Fitting a helical minibinder to a Lutibacter DUF4377 protein

The surface this binder covers belongs to a DUF4377 domain-containing protein from Lutibacter. It is a stretch of beta strands bearing tyrosines and phenylalanines, with aspartates and glutamates spread along the strands and adjoining loops.

Target sequence: MKALLTFFTIISLAFGKNDQEVFTMKAIFDGFEDDTYFFTDSEDETYYIQEVTAEVTKTYDLKDIKYNGKTFNVTYETQKRIDENNEPYEVFVITKLTLVE

Starting binder: DKRELRRRVRRLKEQVRRLIDRLERRGRNSRRARISIRVLRRLRRKLVDLERDVRNGDFRDLRDLRRAFFRKVRFFRRVRRAIRKFLRRRARQ

Predicted starting complex, target first:
Amino acid sequence: MKALLTFFTIISLAFGKNDQEVFTMKAIFDGFEDDTYFFTDSEDETYYIQEVTAEVTKTYDLKDIKYNGKTFNVTYETQKRIDENNEPYEVFVITKLTLVE
Amino acid sequence: DKRELRRRVRRLKEQVRRLIDRLERRGRNSRRARISIRVLRRLRRKLVDLERDVRNGDFRDLRDLRRAFFRKVRFFRRVRRAIRKFLRRRARQ
Repeated sequence: MKALLTFFTIISLAFGKNDQEVFTMKAIFDGFEDDTYFFTDSEDETYYIQEVTAEVTKTYDLKDIKYNGKTFNVTYETQKRIDENNEPYEVFVITKLTLVE
Repeated sequence: DKRELRRRVRRLKEQVRRLIDRLERRGRNSRRARISIRVLRRLRRKLVDLERDVRNGDFRDLRDLRRAFFRKVRFFRRVRRAIRKFLRRRARQ
């Protein structure tokens, strides 16, 4: 169907441009659970983030329980991934972390 | 006992399904809604596996099965809280 091909093409192009939206927050790290990193900001809003870059992990391995309860300045963005069925999906990725003392 | 745990796992699976349905109806296909649905679908798959383990006795200790279930309940509640806040804000826009 011509409309389905057009829709697929538009989605592919949009995925290439979505990484421009970057988010920053100051939040308490609430732990890693079930492949998910949890943060709570000053307004008691909970964020669940799927991934952390290798560069950030070299500085802060958030799977280490010692970071539970610590406050970070968190920079994260939406990135695209391809699943086992070659289908695109989106995840939130932490790209920068700074510990707040 | 195992029968009660199986009922609780099924009940949680139904709660996960209902939250996915709400996101599909009220999330306006936003990026956050799509990511949230994928997180919940992964949780649902883990609950299917847990239900199978409870039914088949693949675990040697009912205590371990109960602990696994408790972790899933805790995870679900954390995600649901965030989703409810997100959906409330979206309803006001």

The 93-residue binder meets this surface with its second and third helices. Binder I35, V39, F75 and V79 rest on the target's aromatic rings, while arginines and lysines pair with its acidic groups. Every structure and outcome here is computed, and none is measured. Each design is compared with the parent, meaning the best design so far.

1. Q: What does I35V/R41V do in helix 2? A: The modelled interaction gets stronger. The smaller binder V35 keeps target E90 and F92 but lets go of V91, and position 41 has no lasting contact before or after. Binder R45 gains a salt bridge to target E84, while binder R31 loses target E90. These mixed changes do not clearly explain the gain. Both edits carry forward.

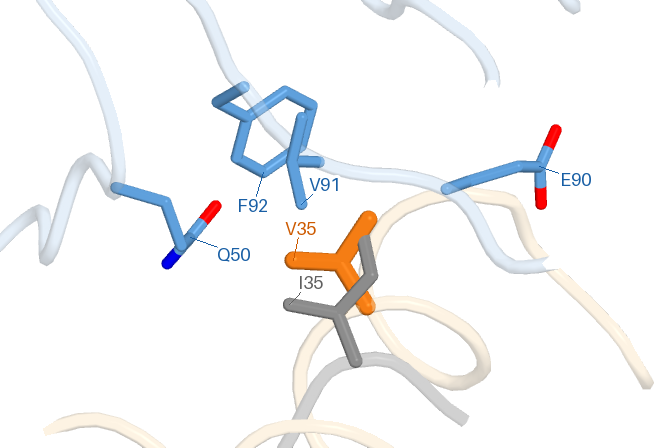
Binder edit I35V, with the old side chain gray, the new one orange, and target Q50, E90, V91 and F92 blue. Here and below, any dashes link polar atoms that lie close in one sampled model; the discussion ignores those that don't recur across predictions.

2. Q: How does V35F/F75Y/R78Y/I83T fare? A: Computed binding goes down sharply, and the binder cannot be placed reliably. In the parent, V35 sits against target E90 and F92, F75 and R78 both reach target E33 and F38, and I83 grazes target Y48. Added bulk or the loss of R78's charge could be responsible, but the edits cannot be separated.

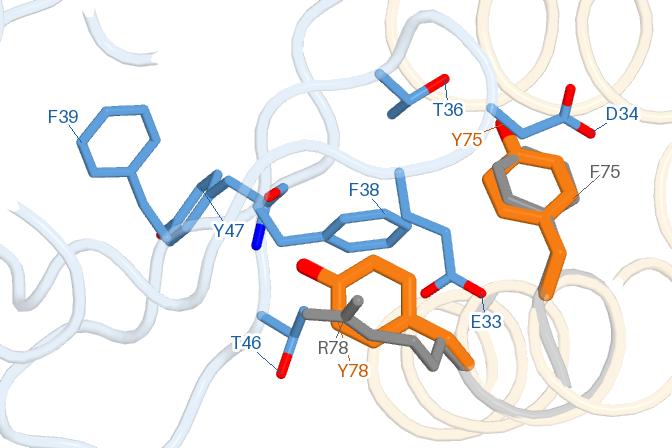
R78Y and F75Y overlaid on the parent's pose, near target E33, D34, T36 and F38.

3. Q: What happens with R32V alone? A: The calculation disfavors it. Binder R32, in helix 2, forms a salt bridge with target E45 and a hydrogen bond to the backbone of target T46. Valine can do neither and only brushes target Y48 and F92. Binder R38 also loses its bridge to target D83. This spot appears to need a long, positive side chain.

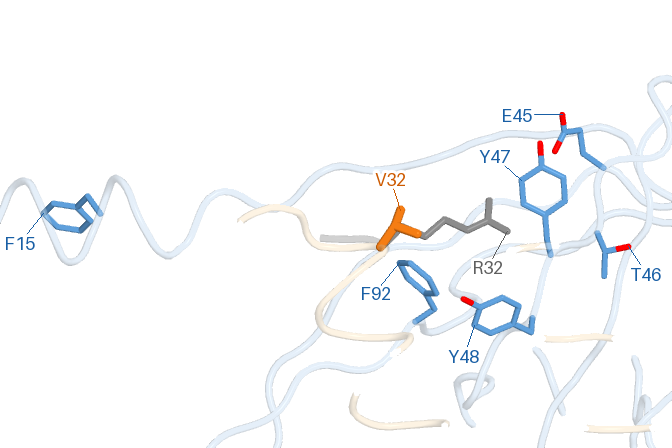
R32V beside target E45, T46, Y48 and F92.

4. Q: What about R31E/S36F, also in helix 2? A: The modelled interaction gets much weaker, with no dependable bound arrangement. The parent's R31 hydrogen-bonds to the backbone of target D19 and lies on target T78 and F92, while its S36 hydrogen-bonds to target Y48. Glutamate may be repelled by the acidic surface, and phenylalanine may not fit where serine does.

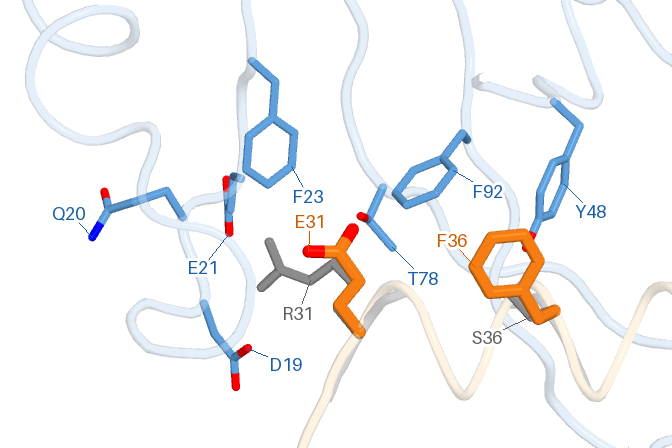
R31E/S36F overlaid on the parent's pose, with target D19, Y48, T78 and F92.

5. Q: What does R89N do near the end of helix 3? A: Computed binding stays about level. Binder R89 pairs with target E45 and hydrogen-bonds to the backbone of target E43, whereas asparagine hardly reaches E45. Those links seem to add little in this parent, perhaps because water competes for them. The edit is not kept.

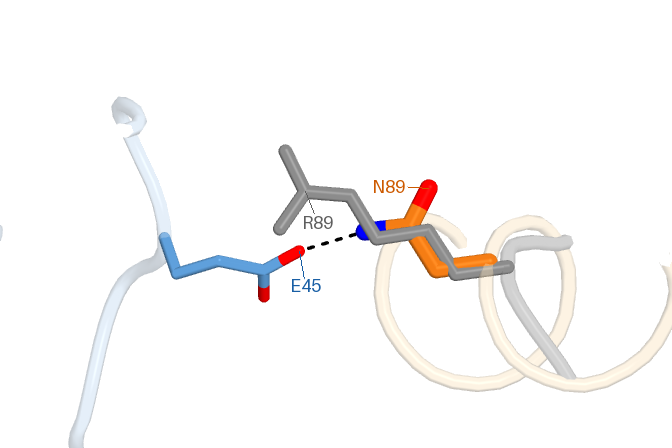
R89N near target E45, with the parent overlaid on the new pose.

6. Q: How does the calculation judge R32E/R74Q? A: The pair is disfavored. Binder position 32 gives up target E45 and T46, probably in part because glutamate repels its former acidic partner. In helix 3, neutral Q74 loses the salt bridge to target E33. A new hydrogen bond from binder R42 to the backbone of target D34 apparently does not compensate.

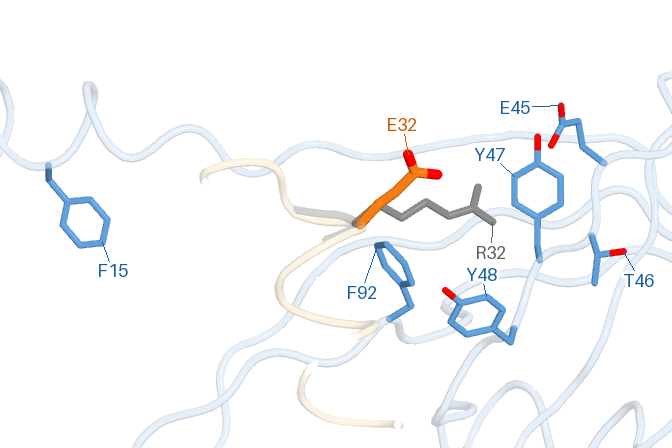
R32E with target E45, T46, Y48 and F92.

7. Q: What follows from R38N in helix 2? A: Computed binding goes up. Asparagine stays against target Y89 but drops the salt bridge to target D83. Binder R45 now pairs with D83 instead, and binder R31 gains contact with target F23. The shorter side chain may leave room for R45 to take over that acid. R38N joins the parent.

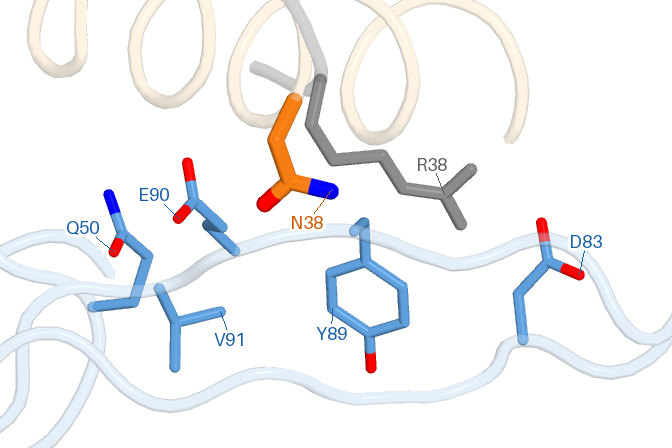
R38N among target D83, Y89, E90 and V91.

8. Q: What is the effect of V79R in helix 3? A: It is strongly disfavored by the calculation, which finds no trustworthy placement. Binder V79 rests on the ring of target F38. A long, charged arginine probably cannot fit this nonpolar contact, however acidic the surrounding surface is.

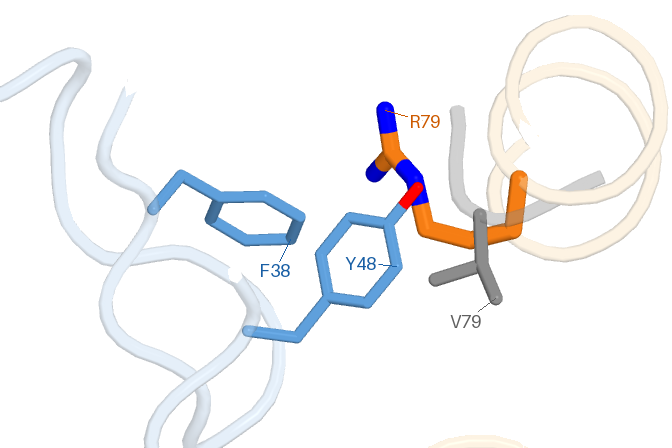
V79R next to target F38 and Y48.

9. Q: Where does L43F/K46N/K72R/R78Y lead? A: The modelled interaction gets far weaker, and the binder's position becomes uncertain. In the parent, K46 bridges to target D34 and D35, K72 to target D34, and R78 to target E33, while L43 only skims D34. Removing positive charge at 46 and 78 plausibly undoes this network, though the larger residues at 43 and 72 may contribute.

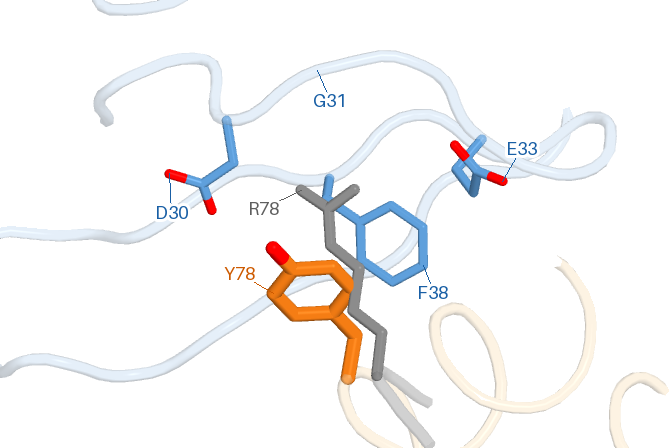
R78Y with target D30, G31, E33 and F38.

10. Q: What does F75K do on its own? A: Computed binding goes down. The ring of binder F75, in helix 3, spreads across target E33, D34, T36 and F38. Lysine hydrogen-bonds to T36 and the D34 backbone but no longer covers E33 or F38, and binder K46 loses its bridge to D34. Broad packing seems worth more here than the new polar links.

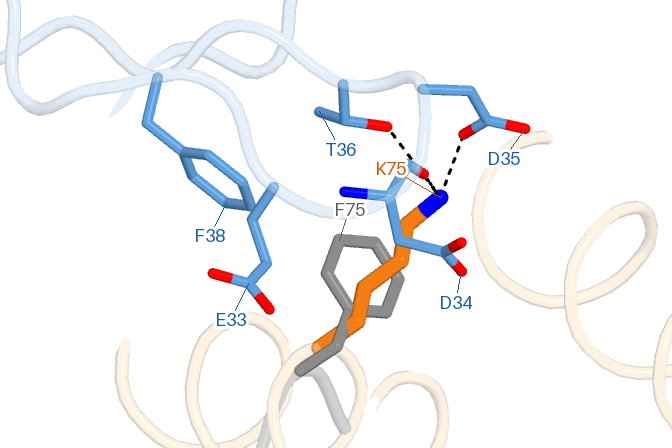
F75K against target E33, D34, T36 and F38.

11. Q: How does R31K/R32E/R45D/K46Y play out along helix 2? A: The modelled interaction gets weaker. Binder K31 keeps target T78 but loses F23 and F92. Binder position 32 loses its salt bridge to target E45, position 45 its bridge to target D83, and position 46 its bridges to target D34 and D35. The binder shifts and finds some new packing, but the lost charge pairing probably outweighs it.

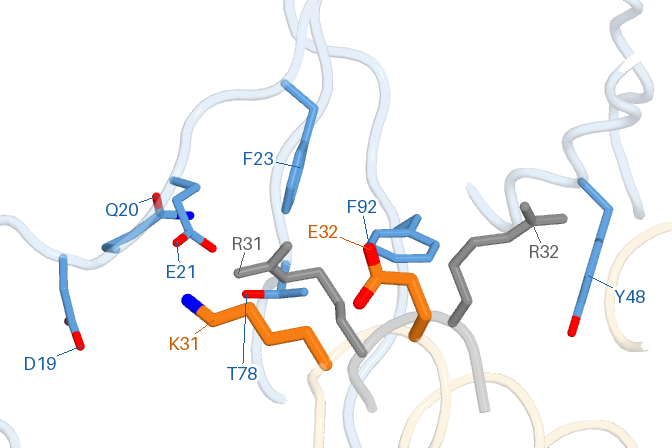
R31K and R32E near target F23, Y48, T78 and F92.

12. Q: And R32I/R45E? A: Computed binding goes down steeply. Isoleucine at binder position 32 gives up target E45 and T46 and merely grazes target Y48. Glutamate at binder position 45 leaves target D83, as expected for like charges. Both losses plausibly matter, though the contacts do not explain why the drop exceeds that of design 11.

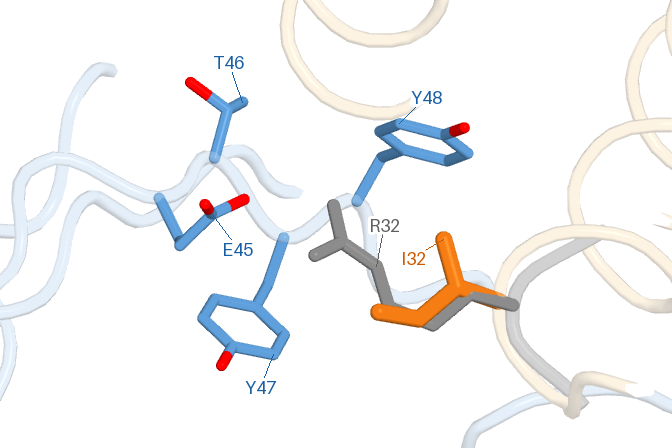
R32I beside target E45, T46, Y47 and Y48.

13. Q: What comes of R31I/L43I/K46Y/R78Q? A: The calculation disfavors the set. Binder I31 nestles among target F23, Y76 and F92, but binder I43 and Y46 hold no lasting contact. Binder Q78 stays on target F38 while losing E33 and the D30 backbone. The salt bridges of binder R45 and R74 disappear too, so lost electrostatic attraction is a likely cause.

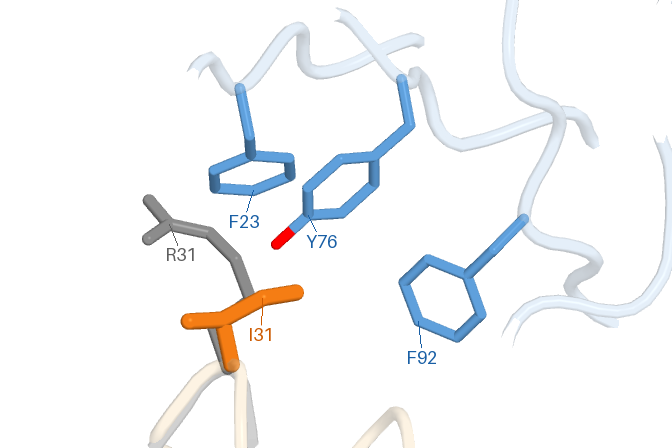
R31I with target F23, Y76 and F92, the parent overlaid on the new pose.

14. Q: How does R32D/V35A/R78E/R89Y compare? A: The modelled interaction gets much weaker, leaving no credible pose. Binder R32 and R78, which pair with target E45 and E33 respectively, become acids themselves. Alanine shortens the side chain lying on target F92, and tyrosine removes R89's charge beside target E45. Repulsion is a reasonable guess, but no edit is isolated.

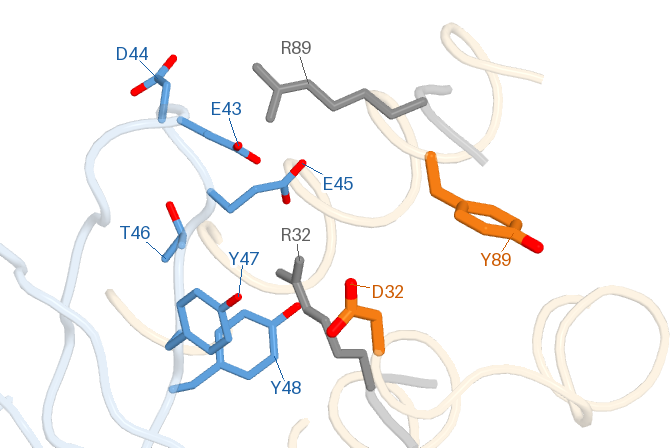
R89Y and R32D overlaid on the parent's pose, near target E43, D44, E45 and T46.

15. Q: What does R34H/R42V/D58R/R71K bring? A: It is favored by the calculation. Binder H34 trades a salt bridge with target E90 for a hydrogen bond and adds packing on target F92. Binder V42 loosens contact with target Q50, while loop residue 58 and helix 3 residue 71 have no steady partner. Binder V35, N38 and R45 gain packing on target Y47, E90 and Y89 respectively, although S36 loses its hydrogen bond to target Y48. Helix 2 may sit more snugly overall. All four edits carry forward.

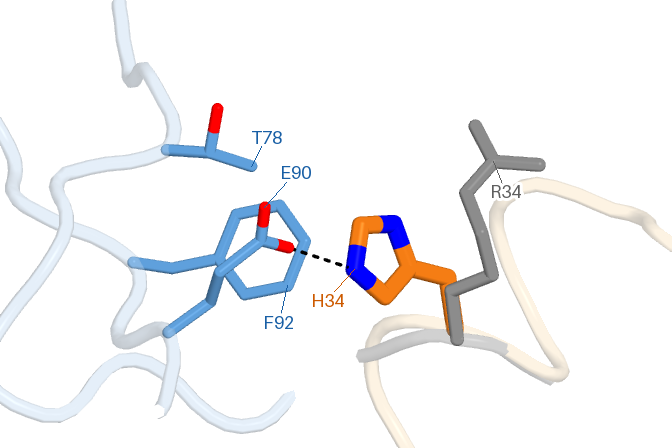
R34H near target T78, E90 and F92, the parent overlaid on the new pose.

16. Q: What happens with R31H/A82G? A: Computed binding goes up. Where the parent's R31 lies only on target F23, histidine contacts F23, Y76 and F92 and hydrogen-bonds to Y76. In helix 3, glycine gives up most of alanine's contact with target T46 and Y48, while the backbone of binder V79 gains a hydrogen bond to Y48. The ring's fit, extra room for Y48, or both could account for the gain. The pair enters the parent.

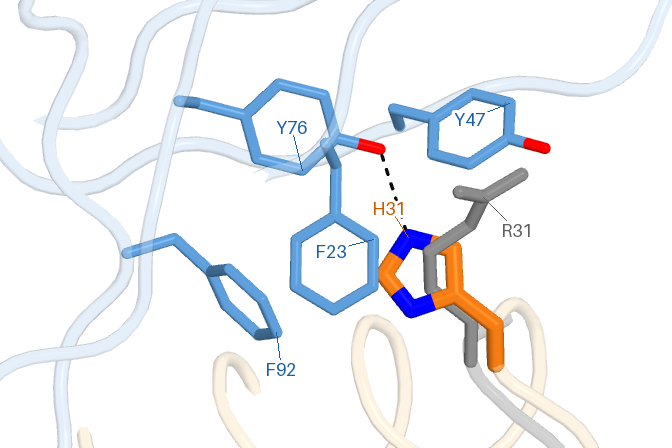
R31H among target F23, Y47, Y76 and F92.

17. Q: What is the result of V39E/R89Y? A: The modelled interaction gets weaker. Binder E39 keeps valine's contact with target Y48 and adds hydrogen bonds to target T36 and Q50. Tyrosine at binder position 89 loses salt bridges to target D44 and E45, and binder K46 loses its bridge to target D35. Partly burying an acid may be costly, and R89 may matter more now than in design 5.

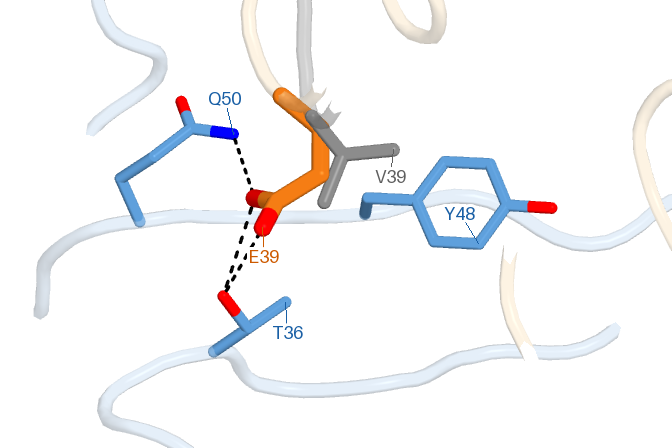
V39E with target T36, Y48 and Q50.

18. Q: How does S36R/V39L/R74K/R89Q do? A: Computed binding goes down. Binder R36 gains a salt bridge to target E45, and binder L39 adds contact with target T36. However, binder K74 loses target E33, and binder Q89 loses the bridges to target D44 and E45. Binder H34 also lets go of target E90 and F92. The new contacts seem not to repay these losses, and the parent stays.

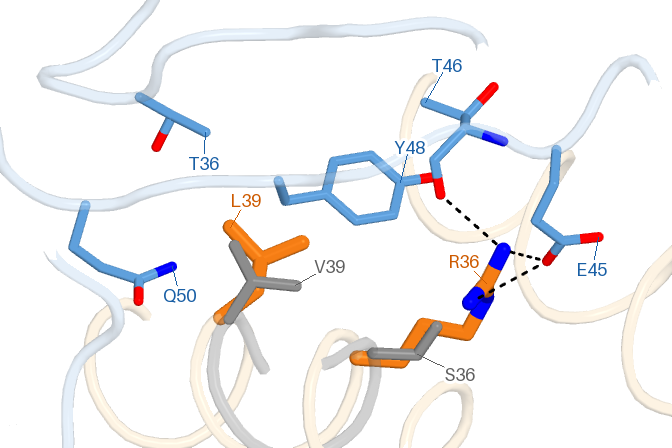
V39L and S36R near target T36, E45, T46, Y48 and Q50.

The best design overall is design 16, which carries I35V/R41V, R38N, R34H/R42V/D58R/R71K and R31H/A82G. Its predicted binding is far stronger than that of the start, and its interface is modelled with confidence.

Final binder: DKRELRRRVRRLKEQVRRLIDRLERRGRNSHRAHVSINVLVVLRRKLVDLERDVRNGRFRDLRDLRRAFFKKVRFFRRVRRGIRKFLRRRARQ

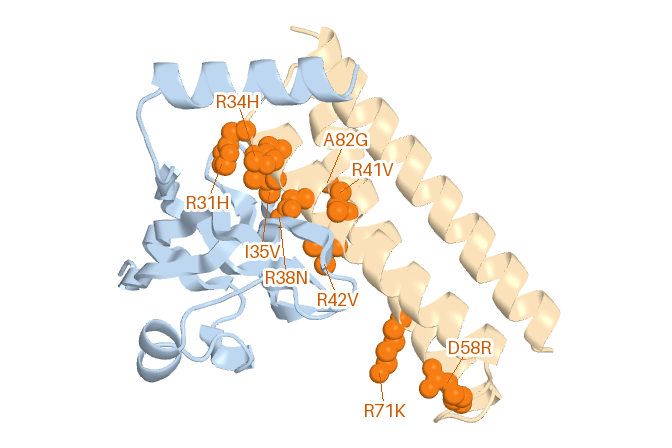
The whole final complex, with the target pale blue, the binder pale orange, and side chains that differ from the start as orange spheres.

The predictions favor a binder that covers this target's aromatic rings with uncharged side chains. In helix 2, valines at 35 and 39 together cover target Y47, Y48 and F92. In helix 3, F75 and V79 lie on target F38, and I83 lies on target Y48. A neutral asparagine is favored over arginine at binder position 38. Histidines at 31 and 34 combine ring packing with hydrogen bonds, though they, like V35 and G82, are only tested alongside other edits.

Around that center, the predictions favor long, positive side chains that reach the target's acids. The clearest case is binder R32, which holds target E45 and the T46 backbone. Combined edits also point to binder R45 for target D83, binder K46 for target D34 and D35, and binder R74 and R78 for target E33. The case for binder R89 is less certain.

The changes to avoid, by the calculation, are replacing those positive residues with neutral or acidic ones and putting lysine at 75 or arginine at 79. Even on this acidic target, positive charge appears to help only where it meets an acid without displacing nonpolar packing.